# Shaping a minibinder against an HPt domain

The surface covered by this binder was a mostly helical face of an HPt domain-containing protein from an Armatimonadota bacterium, where aromatic and aliphatic side chains lay among charged ones. The binder was an 87-residue minibinder.

Target sequence: MTEQINRDQNWLNEARSRYIESGSKKISDLEQAIEEVKSDPENKNQKRRLGRLLHNLIGSGASYGFPEISEIARYMAECIKSKSKNEPRLDEETIKNLQRSLNRLRDLFKKLQAQ

Starting binder sequence: KDKKLKKKLKKAEKELKKLAKKAKKKLKKKIKKLGDEDAKTLYSMVKFYESAPEYLLGDDDDDDQSEDILDDLEAFLEFLRRWRRSN

Folding the sequences together gives this model.
Amino acid sequence: MTEQINRDQNWLNEARSRYIESGSKKISDLEQAIEEVKSDPENKNQKRRLGRLLHNLIGSGASYGFPEISEIARYMAECIKSKSKNEPRLDEETIKNLQRSLNRLRDLFKKLQAQ
Amino acid sequence: KDKKLKKKLKKAEKELKKLAKKAKKKLKKKIKKLGDEDAKTLYSMVKFYESAPEYLLGDDDDDDQSEDILDDLEAFLEFLRRWRRSN
């Protein structure tokens, strides 16, 4: 029992390490997506792409056992929701909240990578 | 170009579903018999990647398929291949 649980812990640690190692790429993709929404605000495809990236992060964070990653990504996904679903443009306050949350995610990945 | 990426993604998805089926079966047994929390987390990762290509790709008309989706999927596939060889 203990030996088998230790083996599963080793596999889990490897998978988590690889996931955290990919964090720089994930942050870069989010940063690019936020900039595209900011620079191309009438294009609903940019907002949809940002949403897909956030949904992937919500799911993967929870699945790998990093709930804080999921929590920050979920907050960002809530920020891009609007009462008018056909409105592609995000206001300036929302963009600033997304950028602030991205910085929180970046710092979290850096912290996890140092471990 | 996009056709090549879609073919690679479909091939990776097919292999992932095959490996995931075997991994889930074994992990379910470990969870039931041992109450193994680390096995529960591994099971959750397998389930996530089993379904991830369907919602990561978007609509069929969406040509915005990124190499990082394929890269992430292929990295997890390699992890599963190694895991299966030891389990």

All structures and effects came from computational prediction, and none was measured. Each design was compared with the best one up to that point, which we will call the template. Substitutions always refer to the binder.

## 1. p.Leu34Met

The substitution p.Leu34Met, in the binder's first helix, left the predicted hold on the target looser than the template's. Leucine had rested against the target's Met1, whereas methionine only grazed Ile5. Contacts shifted elsewhere too: binder Thr41 gained a hydrogen bond to target Arg16, but Lys30 and Asp38 lost their packing against target Asp8. The flexible methionine may have seated this end less well. Leucine stayed.

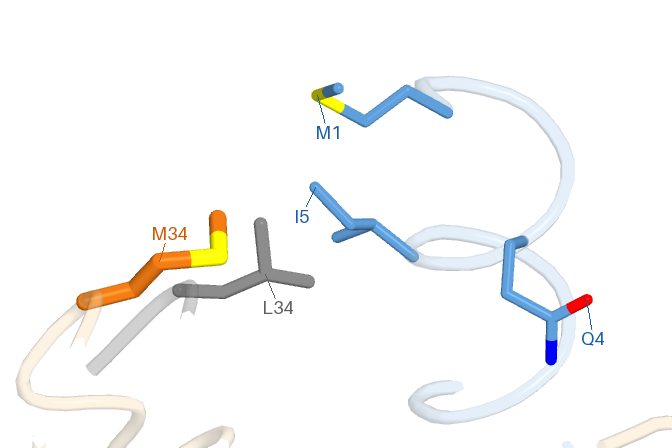
Here p.Leu34Met is shown near target Met1, Gln4 and Ile5, with the old side chain gray, the new one orange and target residues blue. Throughout, dashed lines are the polar contacts of just the one model drawn; only those that persist from model to model count as bonds in the text.

## 2. p.Phe48Tyr, p.Phe79Ile and p.Arg82Asn

With p.Phe48Tyr in the second helix and p.Phe79Ile and p.Arg82Asn in the third, the binder was predicted to grip the target worse. Tyr48 still covered the target's Gly59 and Ser60 and added Ser63. Ile79, however, lost phenylalanine's contact with target Trp11, and uncharged Asn82 gave up the salt bridge to Glu14. Either loss could have mattered, but they were not tested separately. The template stood.

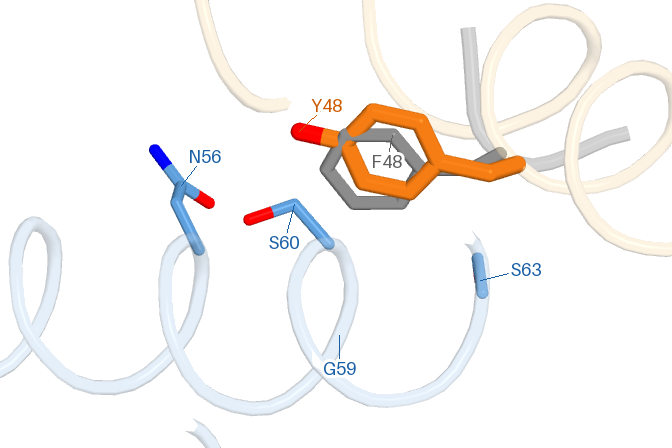
The p.Phe48Tyr site appears with target Asn56, Gly59, Ser60 and Ser63.

## 3. p.Tyr49Val

Carrying p.Tyr49Val, in the second helix, the design was probably a much weaker binder than the template. Tyrosine had both leaned on and hydrogen-bonded to the target's Tyr64. With valine, no reliable complex emerged. A short side chain with no polar tip presumably could not replace that interaction, and the substitution was dropped.

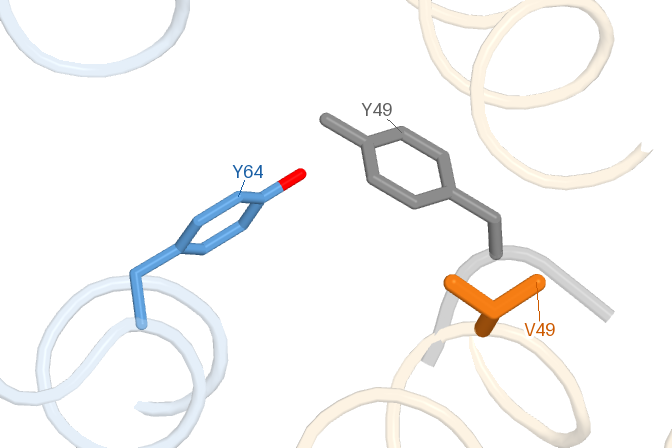
Target Tyr64 is drawn beside p.Tyr49Val.

## 4. p.Ser86Ala

The p.Ser86Ala variant, altered at the end of the third helix, was a stronger binder in the model. Both serine and alanine lay against the target's Trp11, so the contacts alone did not explain the gain. Alanine favors helices and puts no hydroxyl against the indole ring, and either property may have helped. This design became the template.

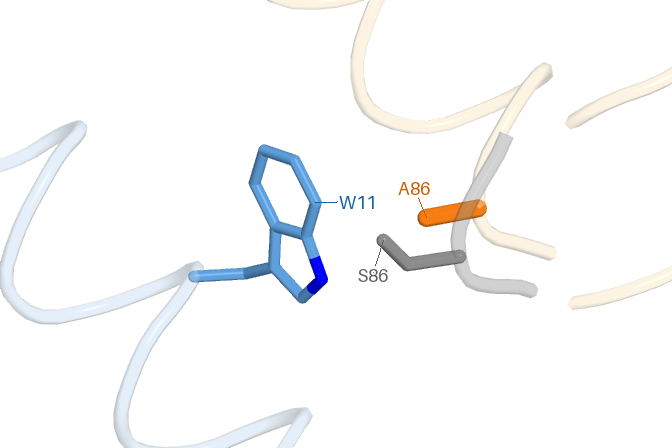
This view shows p.Ser86Ala with target Trp11.

## 5. p.Ile69Pro

In the third helix, p.Ile69Pro left the computed hold far looser. Isoleucine had made no consistent contact with the target, yet the variant could not be placed with confidence. Proline lacks the amide hydrogen needed for helical hydrogen bonding, so it probably distorted the binder itself. Isoleucine was retained.

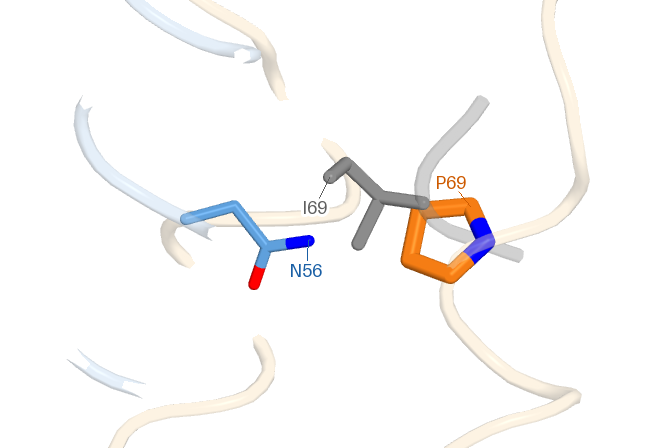
The p.Ile69Pro variant is laid onto the earlier pose, with target Asn56 drawn.

## 6. p.Leu34Ile

With p.Leu34Ile, back in the first helix, the modelled binder gripped worse. Leucine's contact with the target's Met1 vanished without a lasting replacement, and binder Asp36 stopped packing against target Asp8. Isoleucine is the same size as leucine but branches nearer the backbone, which suggested that shape mattered here beyond hydrophobicity. The template was unchanged.

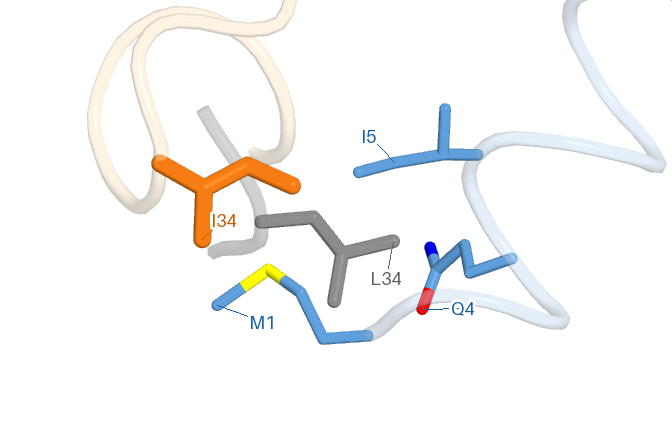
Target Met1, Gln4 and Ile5 accompany p.Leu34Ile.

## 7. p.Asp68Met

Carrying p.Asp68Met, in the third helix, the design was expected to bind more weakly. Aspartate had sat near the like charge of target Asp29, but had also formed a salt bridge with Arg49 and touched Leu53. Methionine removed the repulsion and lay against the target's Lys26, Asp29 and Leu53. Apparently that did not repay the lost ion pair, and aspartate stayed.

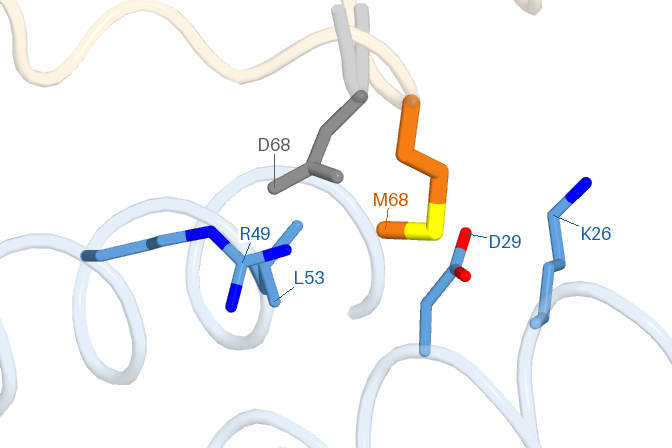
Here p.Asp68Met is seen with target Lys26, Asp29, Arg49 and Leu53.

## 8. p.Met45Ile

The p.Met45Ile variant, changed in the second helix, was predicted to be a stronger binder. Methionine had touched the target's Leu12, Ala15 and Tyr64. Isoleucine kept only Tyr64, while binder Phe79 picked up target Glu14. The narrower contact did not readily explain the improvement, though a less flexible side chain may cost less to fix in place. This became the template.

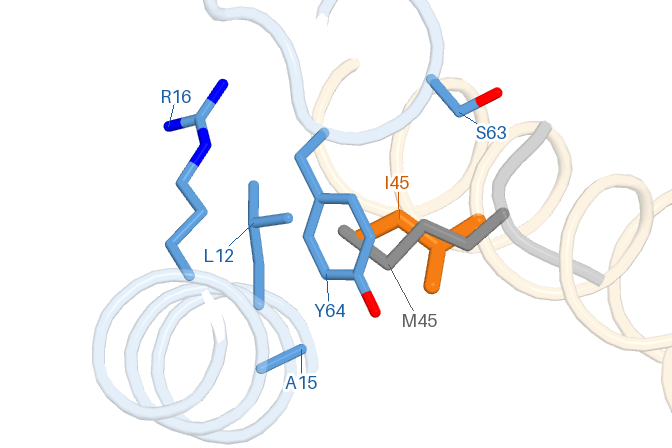
The p.Met45Ile site is shown among target Leu12, Ala15, Arg16, Ser63 and Tyr64.

## 9. p.Leu42Tyr

Also in the second helix, p.Leu42Tyr left the predicted hold much looser. Leucine had nestled against the target's Asp8, Trp11 and Leu12. Tyrosine kept Trp11 and Leu12 and even hydrogen-bonded to the Trp11 backbone, but lost Asp8. The larger ring probably fitted poorly, and a new hydrogen bond did not compensate. Leucine remained.

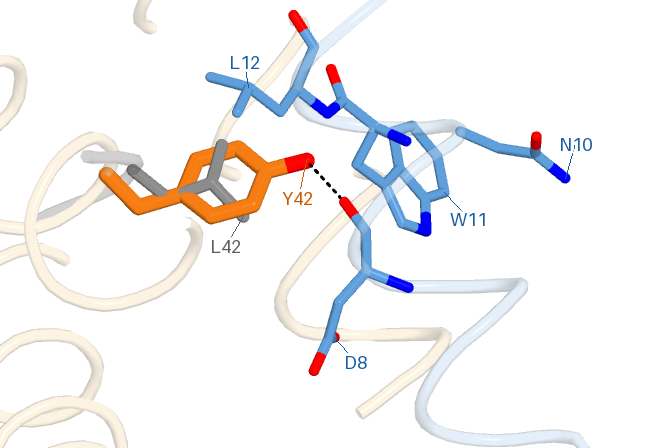
Target Asp8, Asn10, Trp11 and Leu12 are drawn around p.Leu42Tyr.

## 10. p.Thr41Ile

With p.Thr41Ile, the neighboring position, the modelled binder gripped about the same. Both branched side chains rested on the target's Leu12, so threonine's hydroxyl seemed dispensable. A salt bridge appeared between binder Asp60 and target Arg48, with no evident net benefit. The template kept threonine.

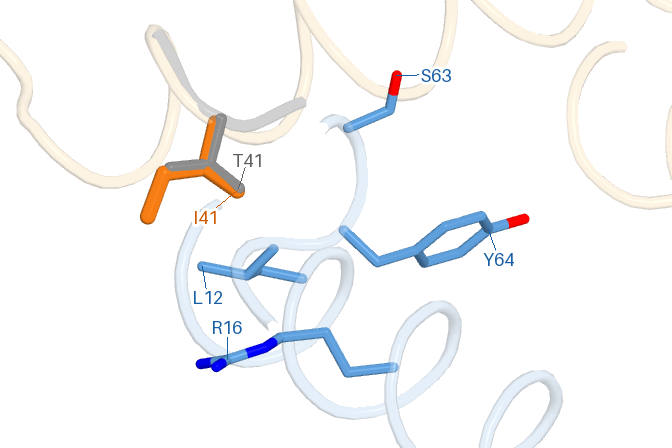
This close-up shows p.Thr41Ile with target Leu12, Arg16, Ser63 and Tyr64.

## 11. p.Leu34Tyr

Carrying p.Leu34Tyr, in the first helix, the design was probably no different a binder from the template. In this template, leucine only brushed the target's Gln4. Tyrosine reached both Met1 and Gln4, but binder Tyr55 lost contact with target His55, so gain and loss may have cancelled. The position evidently had room for a ring, but leucine was kept.

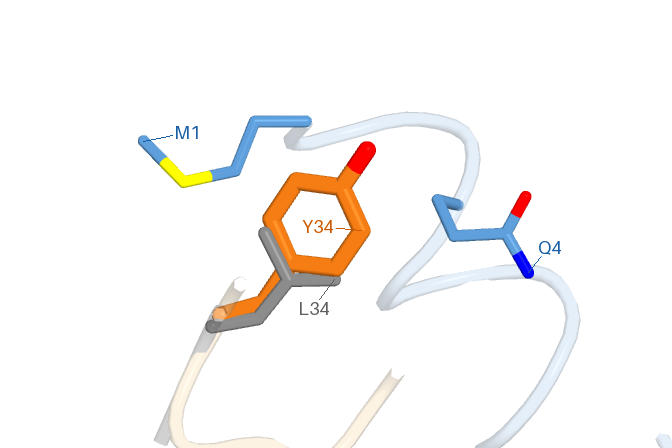
Here p.Leu34Tyr appears with target Met1 and Gln4.

## 12. p.Thr41Ile, p.Tyr55Ser and p.Phe79Ser

The variant combining p.Thr41Ile and p.Tyr55Ser in the second helix with p.Phe79Ser in the third was a far weaker binder in the model. Ile41 still met the target's Leu12. Ser55 gave up tyrosine's packing on target His55 and Asn56, and Ser79 scarcely reached Trp11, where phenylalanine had covered Trp11, Glu14 and Ala15. Since p.Thr41Ile alone had been neutral, the missing rings were the likelier cause, though their shares were unknown. The template stood.

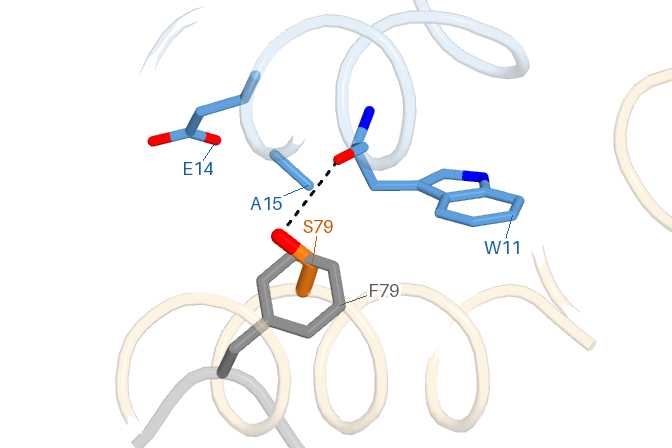
The p.Phe79Ser site is drawn with target Trp11, Glu14 and Ala15.

## 13. p.Ile45Arg, p.Tyr49Val and p.Leu57Thr

Together, p.Ile45Arg, p.Tyr49Val and p.Leu57Thr, all in the second helix, left the computed hold far looser. Ile45 had packed against the target's Tyr64 and Tyr49 had hydrogen-bonded to it, while Leu57 had no regular target contact. The variant yielded no dependable binding arrangement. Because p.Tyr49Val had done that alone in an earlier template, the other substitutions could not be judged. None was adopted.

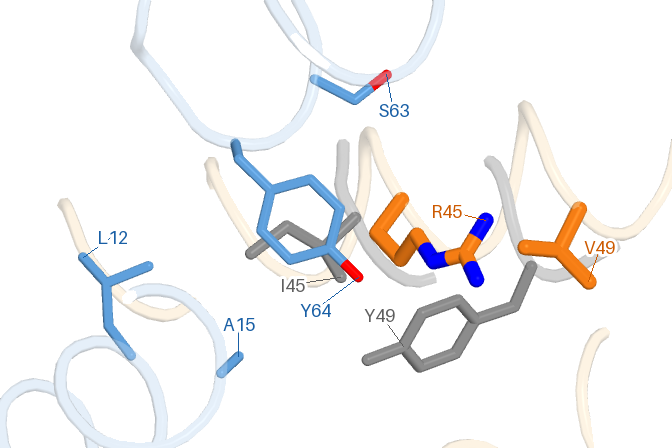
Laid onto the earlier pose, p.Ile45Arg and p.Tyr49Val are shown with target Leu12, Ala15, Ser63 and Tyr64.

## 14. p.Leu42Pro, p.Glu78Ile and p.Arg82Leu

With p.Leu42Pro in the second helix and p.Glu78Ile and p.Arg82Leu in the third, the binder was predicted to grip far worse. Leu42 had sat against the target's Asp8, Trp11 and Leu12, Glu78 had paired with target Arg18, and Arg82 with Glu14. The new complex was too uncertain to interpret. A proline within a helix and the loss of complementary charges were both plausible causes. The template was unchanged.

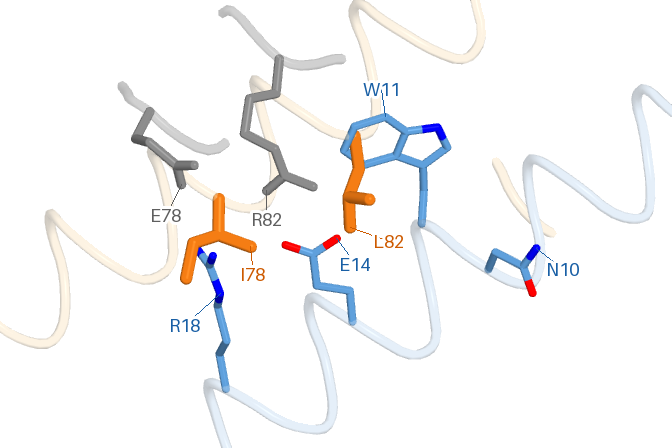
The variant is laid onto the earlier pose to show p.Arg82Leu and p.Glu78Ile with target Asn10, Trp11, Glu14 and Arg18.

## 15. p.Ala39Ile

Carrying p.Ala39Ile, early in the second helix, the design was probably a much weaker binder. Alanine had only just reached the target's Asp8, and with isoleucine the model settled on no convincing placement. The bulkier side chain may have crowded the interface or the binder's own fold. Alanine stayed.

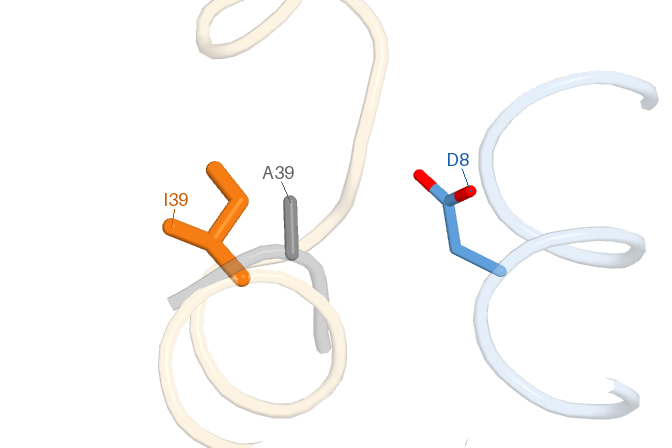
Target Asp8 is shown with p.Ala39Ile, laid onto the earlier pose.

## 16. p.Lys30Arg, p.Tyr49Glu and p.Asp72Glu

The variant with p.Lys30Arg, p.Tyr49Glu and p.Asp72Glu, one in each helix, was predicted to be a stronger binder. Arg30 preserved the salt bridge to the target's Asp8 and added packing on Gln4. Glu49 kept the hydrogen bond to target Tyr64 and lay against it, suggesting that the earlier valine had lacked reach and polarity more than a ring. Glu72 approached the like charge of target Asp29, where aspartate had made no sustained contact. The backbone of binder Leu56 also gained a hydrogen bond to target Arg52. No single substitution could be credited, and all were carried forward.

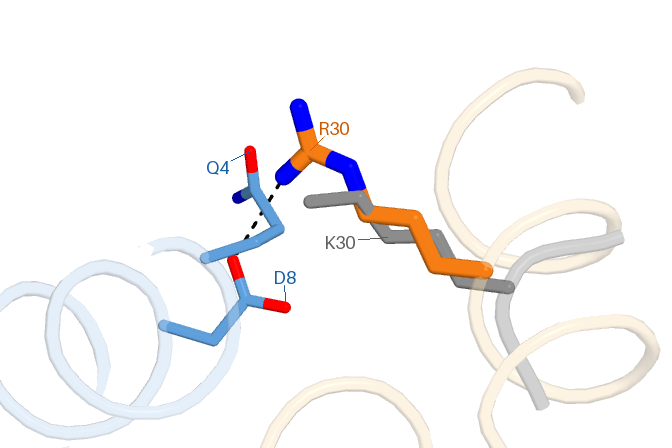
Here p.Lys30Arg is drawn with target Gln4 and Asp8.

## What this target asked of a binder

That last design was the best overall. It carried p.Lys30Arg, p.Met45Ile, p.Tyr49Glu, p.Asp72Glu and p.Ser86Ala, and its predicted binding was far better than at the start, with a confidently modelled interface.

Final binder sequence: KDKKLKKKLKKAEKELKKLAKKAKKKLKKRIKKLGDEDAKTLYSIVKFEESAPEYLLGDDDDDDQSEDILDELEAFLEFLRRWRRAN

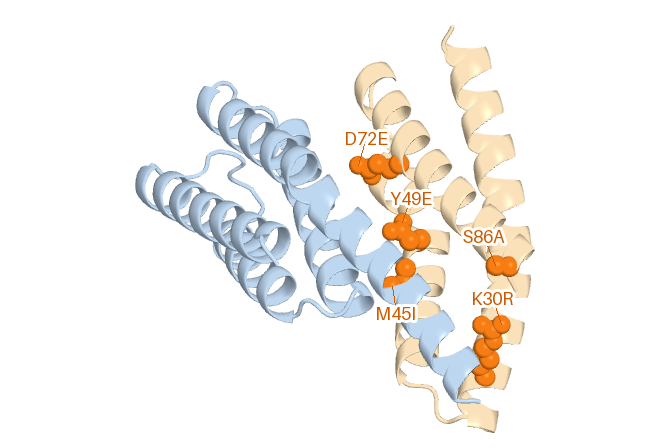
The whole final complex shows the target in pale blue and the binder in pale orange, with side chains that differ from the start as orange spheres.

The predictions favored nonpolar cover for the target's Trp11 and Leu12, supplied by binder Leu42, Phe79, Trp83 and Ala86. At target Tyr64, they favored isoleucine at binder position 45 and a long hydrogen-bonding side chain at 49. Binder rings at 48 and 55 covered the target's stretch from Arg52 to Ser63, although neither was tested alone.

Around these contacts, the preferred designs kept complementary charges: a base at binder position 30 for target Asp8, arginine at 82 for Glu14, and aspartate at 68 for Arg49 or, in the final model, Lys25. Position 41 accepted threonine or isoleucine, and 34 did better with leucine than with methionine or isoleucine, while tolerating tyrosine.

The predictions argued against extra bulk at binder positions 39 and 42, valine at 49, proline within the helices, and stripping the rings from 55 and 79 together.